The target is a DUF2288 domain-containing protein from Chromatiaceae: MTQQDPAVVDGTPLEQDDALLRAKLNQETARAPWSSLQRFFAQGKVIRVAAGLDLIETALRIARDDTAALGAAIEAGEVGPIPDAEARDWFAREAEVWALVIAPWVLVQEAGCTSGSTPTPAHG

We start from this 65-residue minibinder: MRSVIEFFEGFEEKVRPLYEQFSEEIEEVERRGDEEGKKRIIEKYIKKYAAAFEEHREEWRRENA

Predicted starting complex, target first:
Amino acid sequence: MTQQDPAVVDGTPLEQDDALLRAKLNQETARAPWSSLQRFFAQGKVIRVAAGLDLIETALRIARDDTAALGAAIEAGEVGPIPDAEARDWFAREAEVWALVIAPWVLVQEAGCTSGSTPTPAHG
Amino acid sequence: MRSVIEFFEGFEEKVRPLYEQFSEEIEEVERRGDEEGKKRIIEKYIKKYAAAFEEHREEWRRENA
């Protein structure tokens, strides 16, 4: 009786408590090399989340089939299959991504977008 | 109106033929140990998947407009 009876589904506060669900999804999010996800990409199971969006919030909305909240992002190409230029870039540099499973899909968002933790050349 | 789940399920169906073709081509180059061939196959299919995505997103937009 853990999260089921006090937690979610049949009206318990924990199923409806976004803070607990976010913590769970955050704990399940892993950093992985993009190359390790090639099979999921080929199967059409990868959902890319644009760098400006919150990965965990997007995962919550997908898990809840929240079409009203995600429709504009899908139409804009911010959530969905990975765009051509991004896929080429990720494969070429063997980018790392944050990966989070919302079965049967794998949500991914580019990791290492911070400018301060990796030596940056003086130019490109 | 198509839901978000239906959008992603529909994309999987749209790319199934591409996945089958990709799997066959990748197996062949891996069997030969052809690493440059593997990169070319991956780049070829990235383009095909991107085209499938653009079509799928356009259909989604029309159905949900």

Every structure here is computed rather than measured, so take each effect on binding as a prediction.

## S3H, F7I and A50H

Bearing the S3H, F7I and A50H swaps, the binder is predicted to bind far less strongly than the starting design. Originally, its loop residue S3 hydrogen-bonds to target D65, F7 in helix 1 rests on target I74 and P81, and A50 in helix 2 meets target D84. The mutant cannot be placed reliably on the target, so we have no new contacts to read and cannot blame any one swap. We keep the starting design.

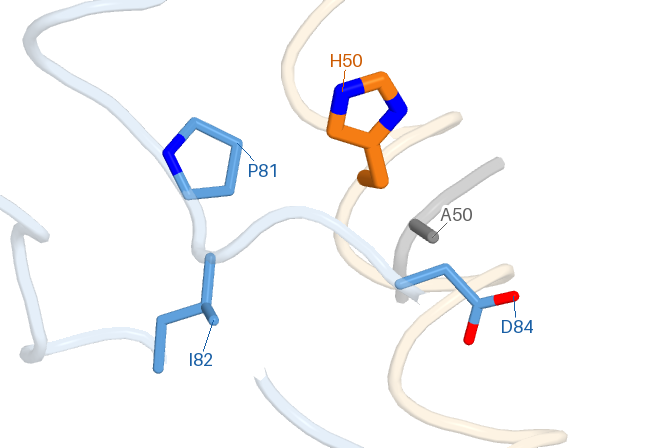
A50H near target P81, I82 and D84, with the old side chain gray, the new one orange and target residues blue. Only one of the repeated predictions is pictured each time, with dashes for its possible hydrogen bonds; some don't hold up in repeat predictions, and the text doesn't count them.

## R57H

With R57H in place, the target is expected to be engaged worse than by the starting design. The arginine, in helix 2, lies against target I74 and E75 and hydrogen-bonds to the E75 backbone. Histidine bonds to both backbones but gives up the packing against I74, and binder I46 and W60 lose touch with target D84 and T67, respectively. Perhaps the added hydrogen bond cannot repay that lost packing.

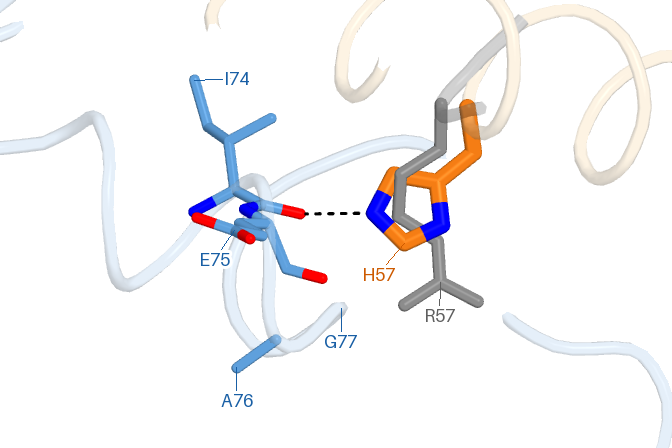
R57H beside target I74, E75, A76 and G77.

## V4I, F8L and Y19F

Put simply, V4I, F8L and Y19F, all in helix 1, make the modelled binder stick less tightly. I4 keeps the valine's contacts and adds target D66. The smaller L8 still reaches target I47 and W105, but no longer I62 or G80. F19, lacking a hydroxyl, forfeits the hydrogen bonds to target R39 and Q43. Either loss could matter, but this mutant cannot separate them.

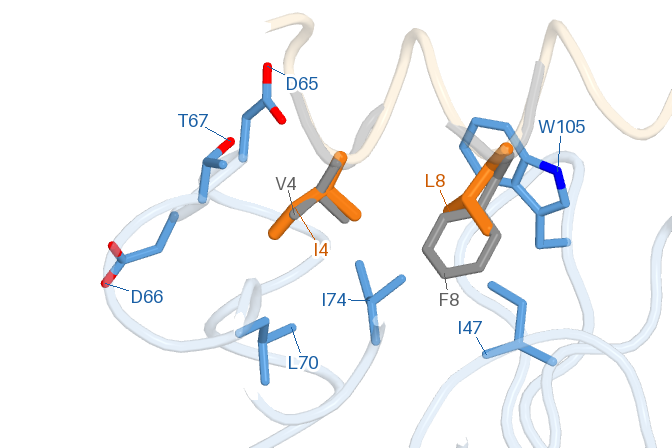
V4I and F8L among target I47, D66, T67, L70, I74 and W105.

## V4K, K38Q and K47E

The computed interface after V4K, K38Q and K47E is plausibly far less stable, and no trustworthy arrangement of the complex emerges. Binder K38 and K47, in helix 2, only graze the target, whereas V4 nestles against target T67, L70 and I74. I suspect the cost of putting a charge into that largely nonpolar patch, though V4K is not tested alone.

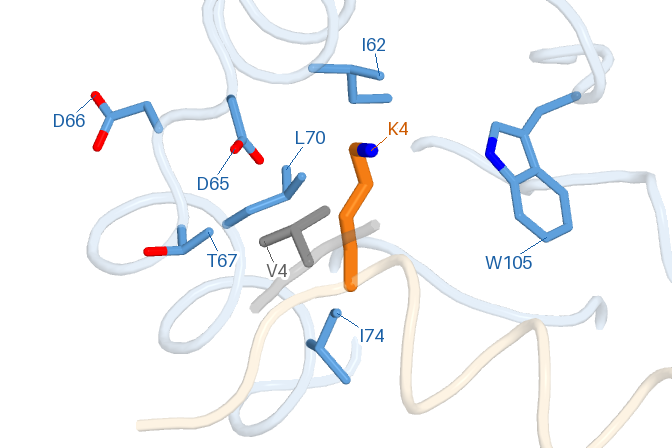
V4K with target D65, T67, L70 and I74 around it.

## F8W

The way I read the prediction, F8W is a large loss for binding. Binder F8 fits among target I47, I62, G80 and W105, and with tryptophan there the binder finds no convincing position. The larger ring may simply not fit. Leucine here is also part of a weaker mutant, which suggests, without proving, that the site is sized for phenylalanine.

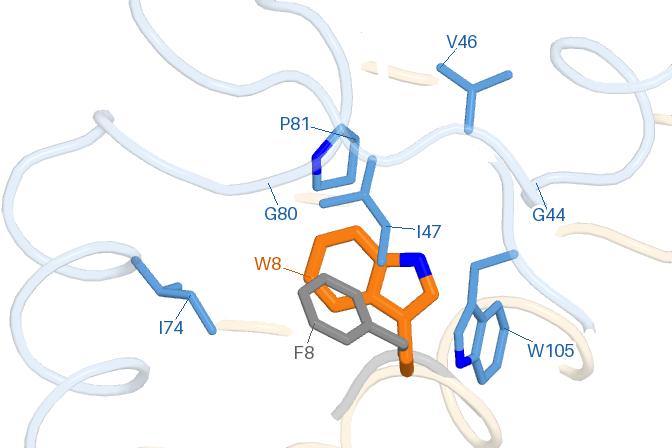
F8W among target I47, I74, G80, P81 and W105.

## V15Y

All told, the V15Y mutant is predicted to bind much more weakly. This helix 1 valine just brushes target A42, Q43 and G44, and tyrosine makes no lasting contact in its place. Despite some gains along helix 2, binder Y19 loses its hydrogen bond to target Q43, F11 leaves target G44, and A50 leaves target D84. The bulky ring may disturb how the helices sit. The starting design remains the best design so far.

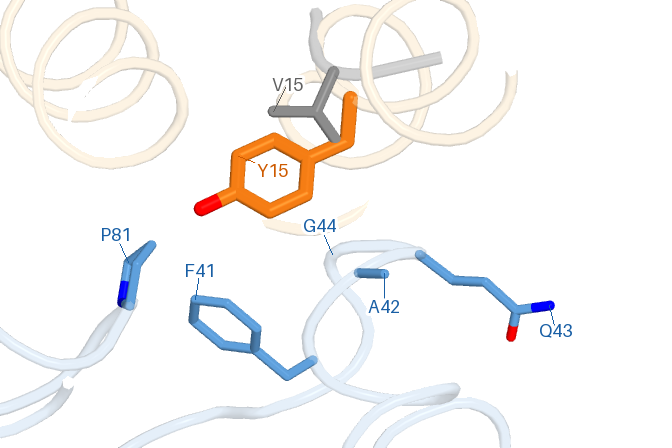
V15Y near target A42, Q43 and G44.

## Y45F

Bearing the Y45F swap, the binder is predicted to bind more strongly. The tyrosine, in helix 2, has no consistent contact with the target, but phenylalanine settles against target F41 and A42. Removing the hydroxyl probably lets the ring occupy a nonpolar spot without burying a polar group. Other contacts shift both ways: binder Y49 gains target P81, for example, while I5 loses target W105. We carry Y45F forward.

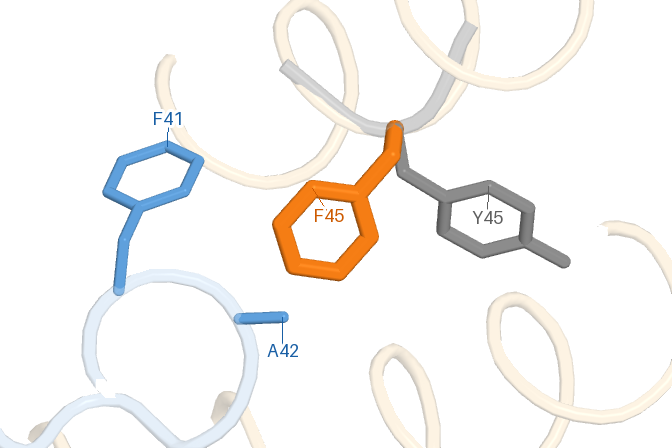
Y45F beside target F41 and A42.

## I5E

With I5E in place, the modelled target is engaged far worse than by the best design so far. Binder I5, early in helix 1, leans on target D65 and hydrogen-bonds to it through the backbone. Glutamate keeps that bond but brings its negative charge close to the aspartate's, so repulsion is the likely problem. Farther off, binder Y49 loses its hold on target I82.

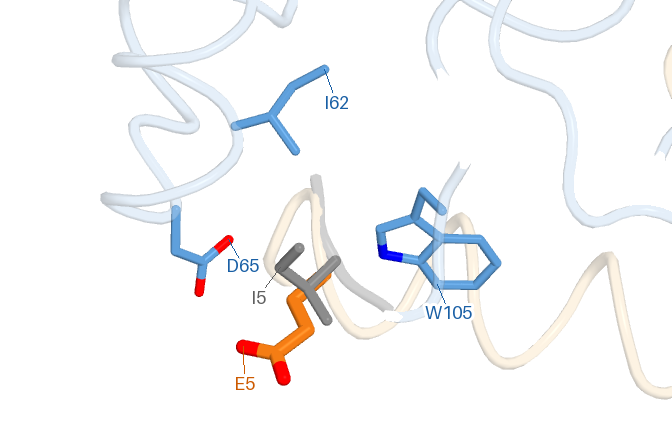
I5E near target I62, D65 and W105.

## F45L, Y49F and R61I

Put simply, F45L, Y49F and R61I, all in helix 2, are expected to make the binder stick far less tightly. L45 keeps target A42 but loses F41. Binder Y49 lies against target F41, P81 and I82 and hydrogen-bonds to the I82 backbone; F49 has no such bond and meets only F41 and A42. Position 61 touches target E75 either way. The missing ring and hydroxyl are both reasonable suspects, but neither is isolated.

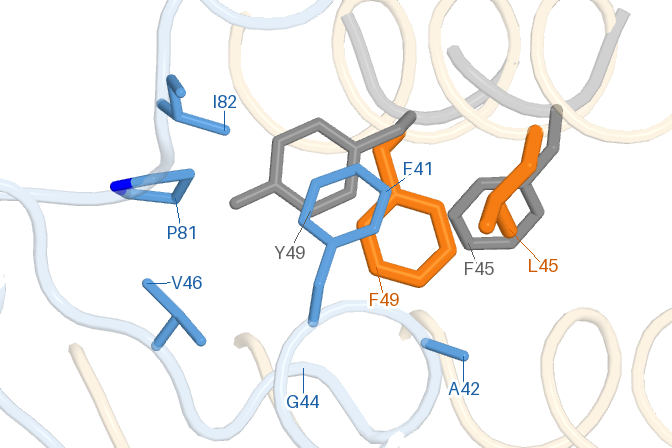
Y49F and F45L with target F41, A42, P81 and I82.

## R2L

The predicted interface after R2L is plausibly about as stable as before. In the binder's opening loop, arginine and leucine alike only skim target T67, which may be why the charge matters so little. Binder R61 slips off target E75 at no evident cost. We leave this swap behind.

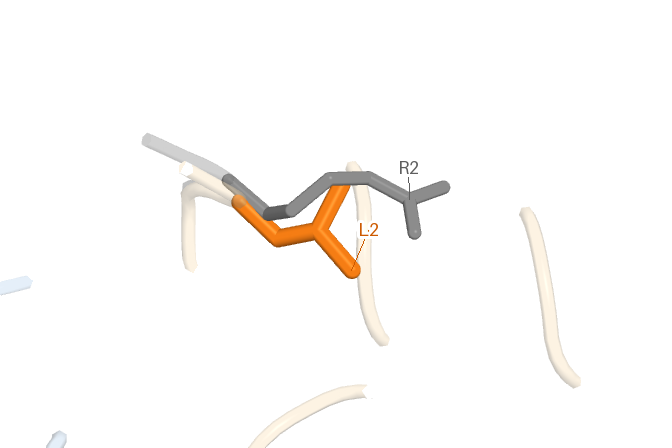
R2L on the binder, with no target residue near enough to show.

## I5S

As I see it, I5S is a non-event for predicted binding. Serine keeps the backbone hydrogen bond to target D65 and trades the isoleucine's packing for a side-chain bond to that aspartate, while binder S3 loses its own. Set this beside I5E: position 5 tolerates a small polar residue, which strengthens the case that charge is glutamate's trouble. Isoleucine stays.

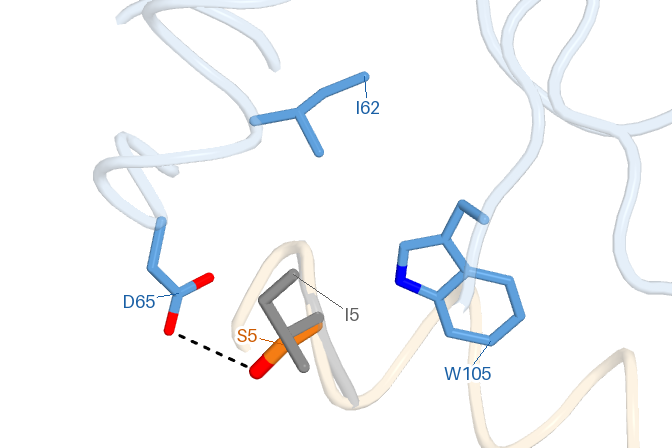
I5S near target I62, D65 and W105.

## S3H

All told, the S3H mutant is computed to bind about as before. Histidine preserves the hydrogen bond to target D65 and also rests against it. That points toward F7I, A50H or the combination as the first mutant's difficulty, although the binder now also carries Y45F. We keep serine.

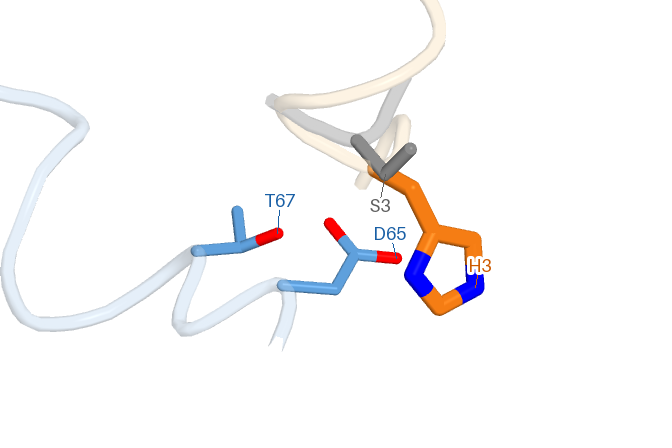
S3H beside target D65 and T67.

## Q21R

Bearing the Q21R swap, the binder has essentially unchanged predicted affinity. Neither glutamine nor arginine at this helix 1 position stays in contact with the target, so the new charge presumably has nothing to act on. The swap is not kept.

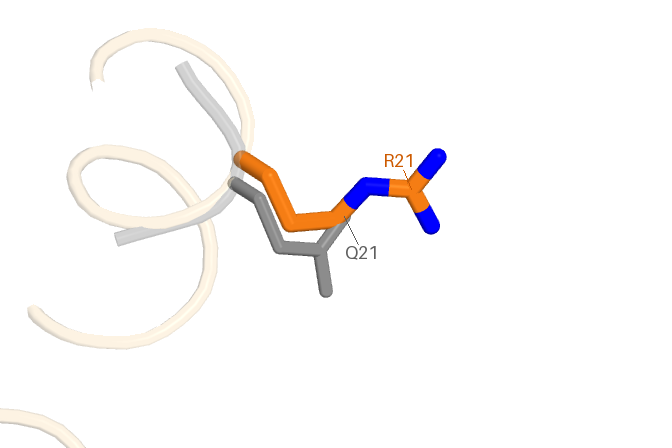
Q21R on the binder, shown without target residues.

## E43L

With E43L in place, the target is predicted to be engaged better than by the best design so far. The glutamate, in helix 2, makes only glancing contact with target R88, despite their opposite charges. Leucine instead sits against target F91, and a nonpolar side chain probably suits that aromatic ring. Binder I46 lets go of F91, while V4, F11 and F22 pick up target D65, G44 and Q38, respectively. We carry E43L forward alongside Y45F.

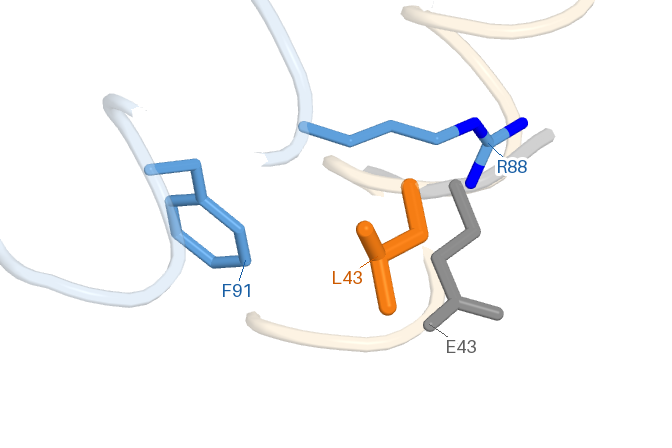
E43L beside target R88 and F91.

## R16L

Put simply, R16L leaves the modelled binder sticking much as before. Neither side chain at this helix 1 position has a lasting partner on the target. Compare E43L: trading a charge for leucine seems to help when there is a surface for it to cover. Arginine stays.

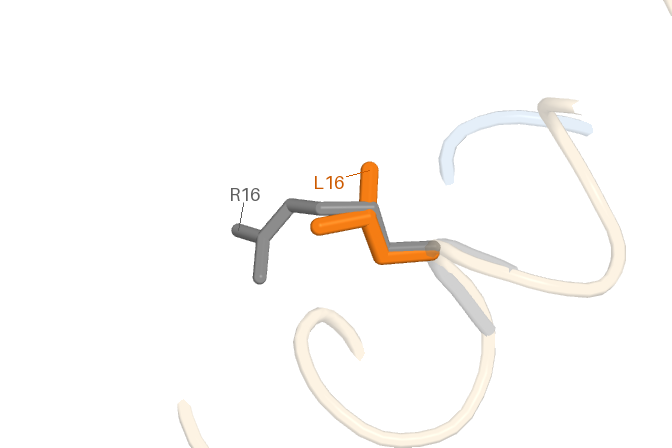
R16L on the binder, with no target residue in view.

## R2M, I42V and R57I

The computed interface after R2M, I42V and R57I is plausibly more stable. M2, like arginine, hardly meets target T67. V42, in helix 2, keeps target F91 but drops target Q38. Binder R57 at this stage contacts only target E75, including a hydrogen bond to its backbone, and isoleucine exchanges that for packing against target I74. This nonpolar pairing is a tempting explanation, since the weaker R57H mutant loses packing there, but no swap can claim the credit alone. We keep all three.

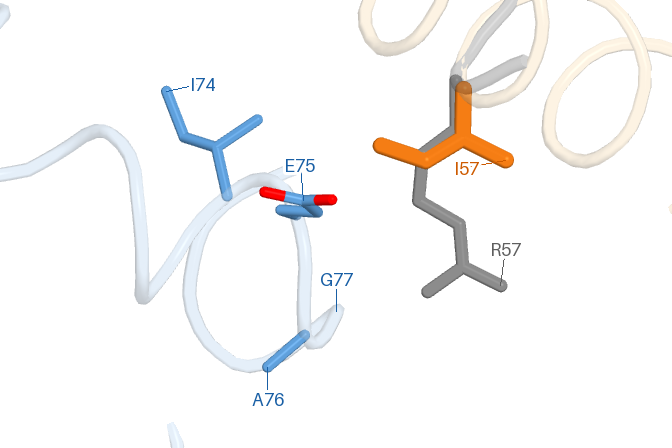
R57I beside target I74, E75, A76 and G77.

## I57M

The way I see it, I57M makes no real difference to expected binding. Methionine still covers target I74 and extends to E75, which binder W60 releases. Either nonpolar side chain apparently serves, and we stay with isoleucine.

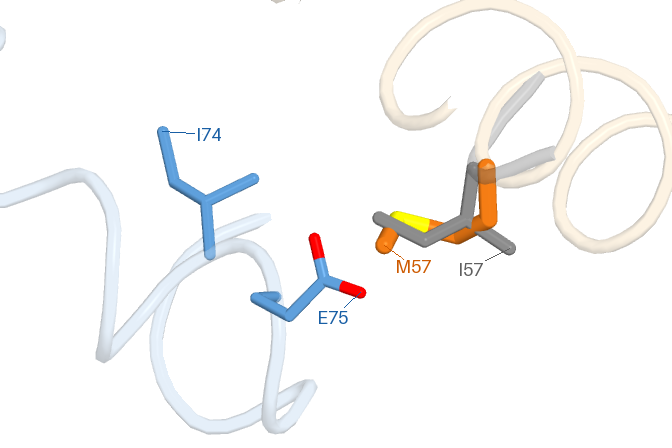
I57M next to target I74 and E75.

## S3T

All told, the S3T mutant is predicted to bind about the same. Threonine loses the hydrogen bond to target D65 and only brushes D65 and T67, while binder R61 gains a salt bridge to target E75. The changes may cancel, or both may be minor; the contacts do not say which. Serine stays.

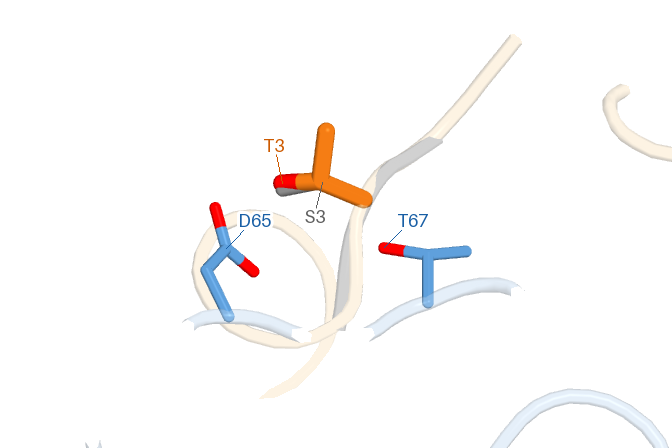
S3T beside target D65 and T67.

## What this target wants

The best design overall carries R2M, I42V, E43L, Y45F and R57I, and is predicted to bind far better than the start: MMSVIEFFEGFEEKVRPLYEQFSEEIEEVERRGDEEGKKRIVLKFIKKYAAAFEEHIEEWRRENA

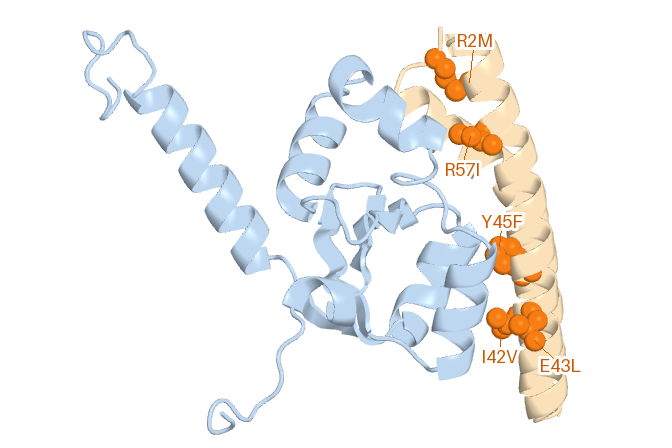
The whole final complex, with the target pale blue, the binder pale orange and side chains that differ from the start as orange spheres.

The predictions favor well-fitted nonpolar side chains, supported by hydrogen bonds. In helix 1, that means V4 against target T67, L70 and I74, F7 against target I74 and P81, and F8 among target I47, I62 and W105. The backbone at binder positions 4 and 5 bonds to target D65, and Y19 bonds to target Q43.

In helix 2, the clearest preferences are phenylalanine at 45 for target F41 and A42, and leucine at 43 for target F91. The predictions also favor tyrosine at 49, bonded to the target's I82 backbone, and isoleucine or methionine at 57 against target I74, though those advantages, like the cases for V4, F7 and Y19, rest on combined swaps.

They argue against a negative charge at binder position 5, tryptophan at 8, tyrosine at 15, histidine at 57 and, less certainly, lysine at 4. Positions 2, 3, 16 and 21 tolerate the single swaps tried, with no predicted gain. The better prospects appear to lie where a side chain close to a nonpolar patch of the target can cover it without crowding its neighbors.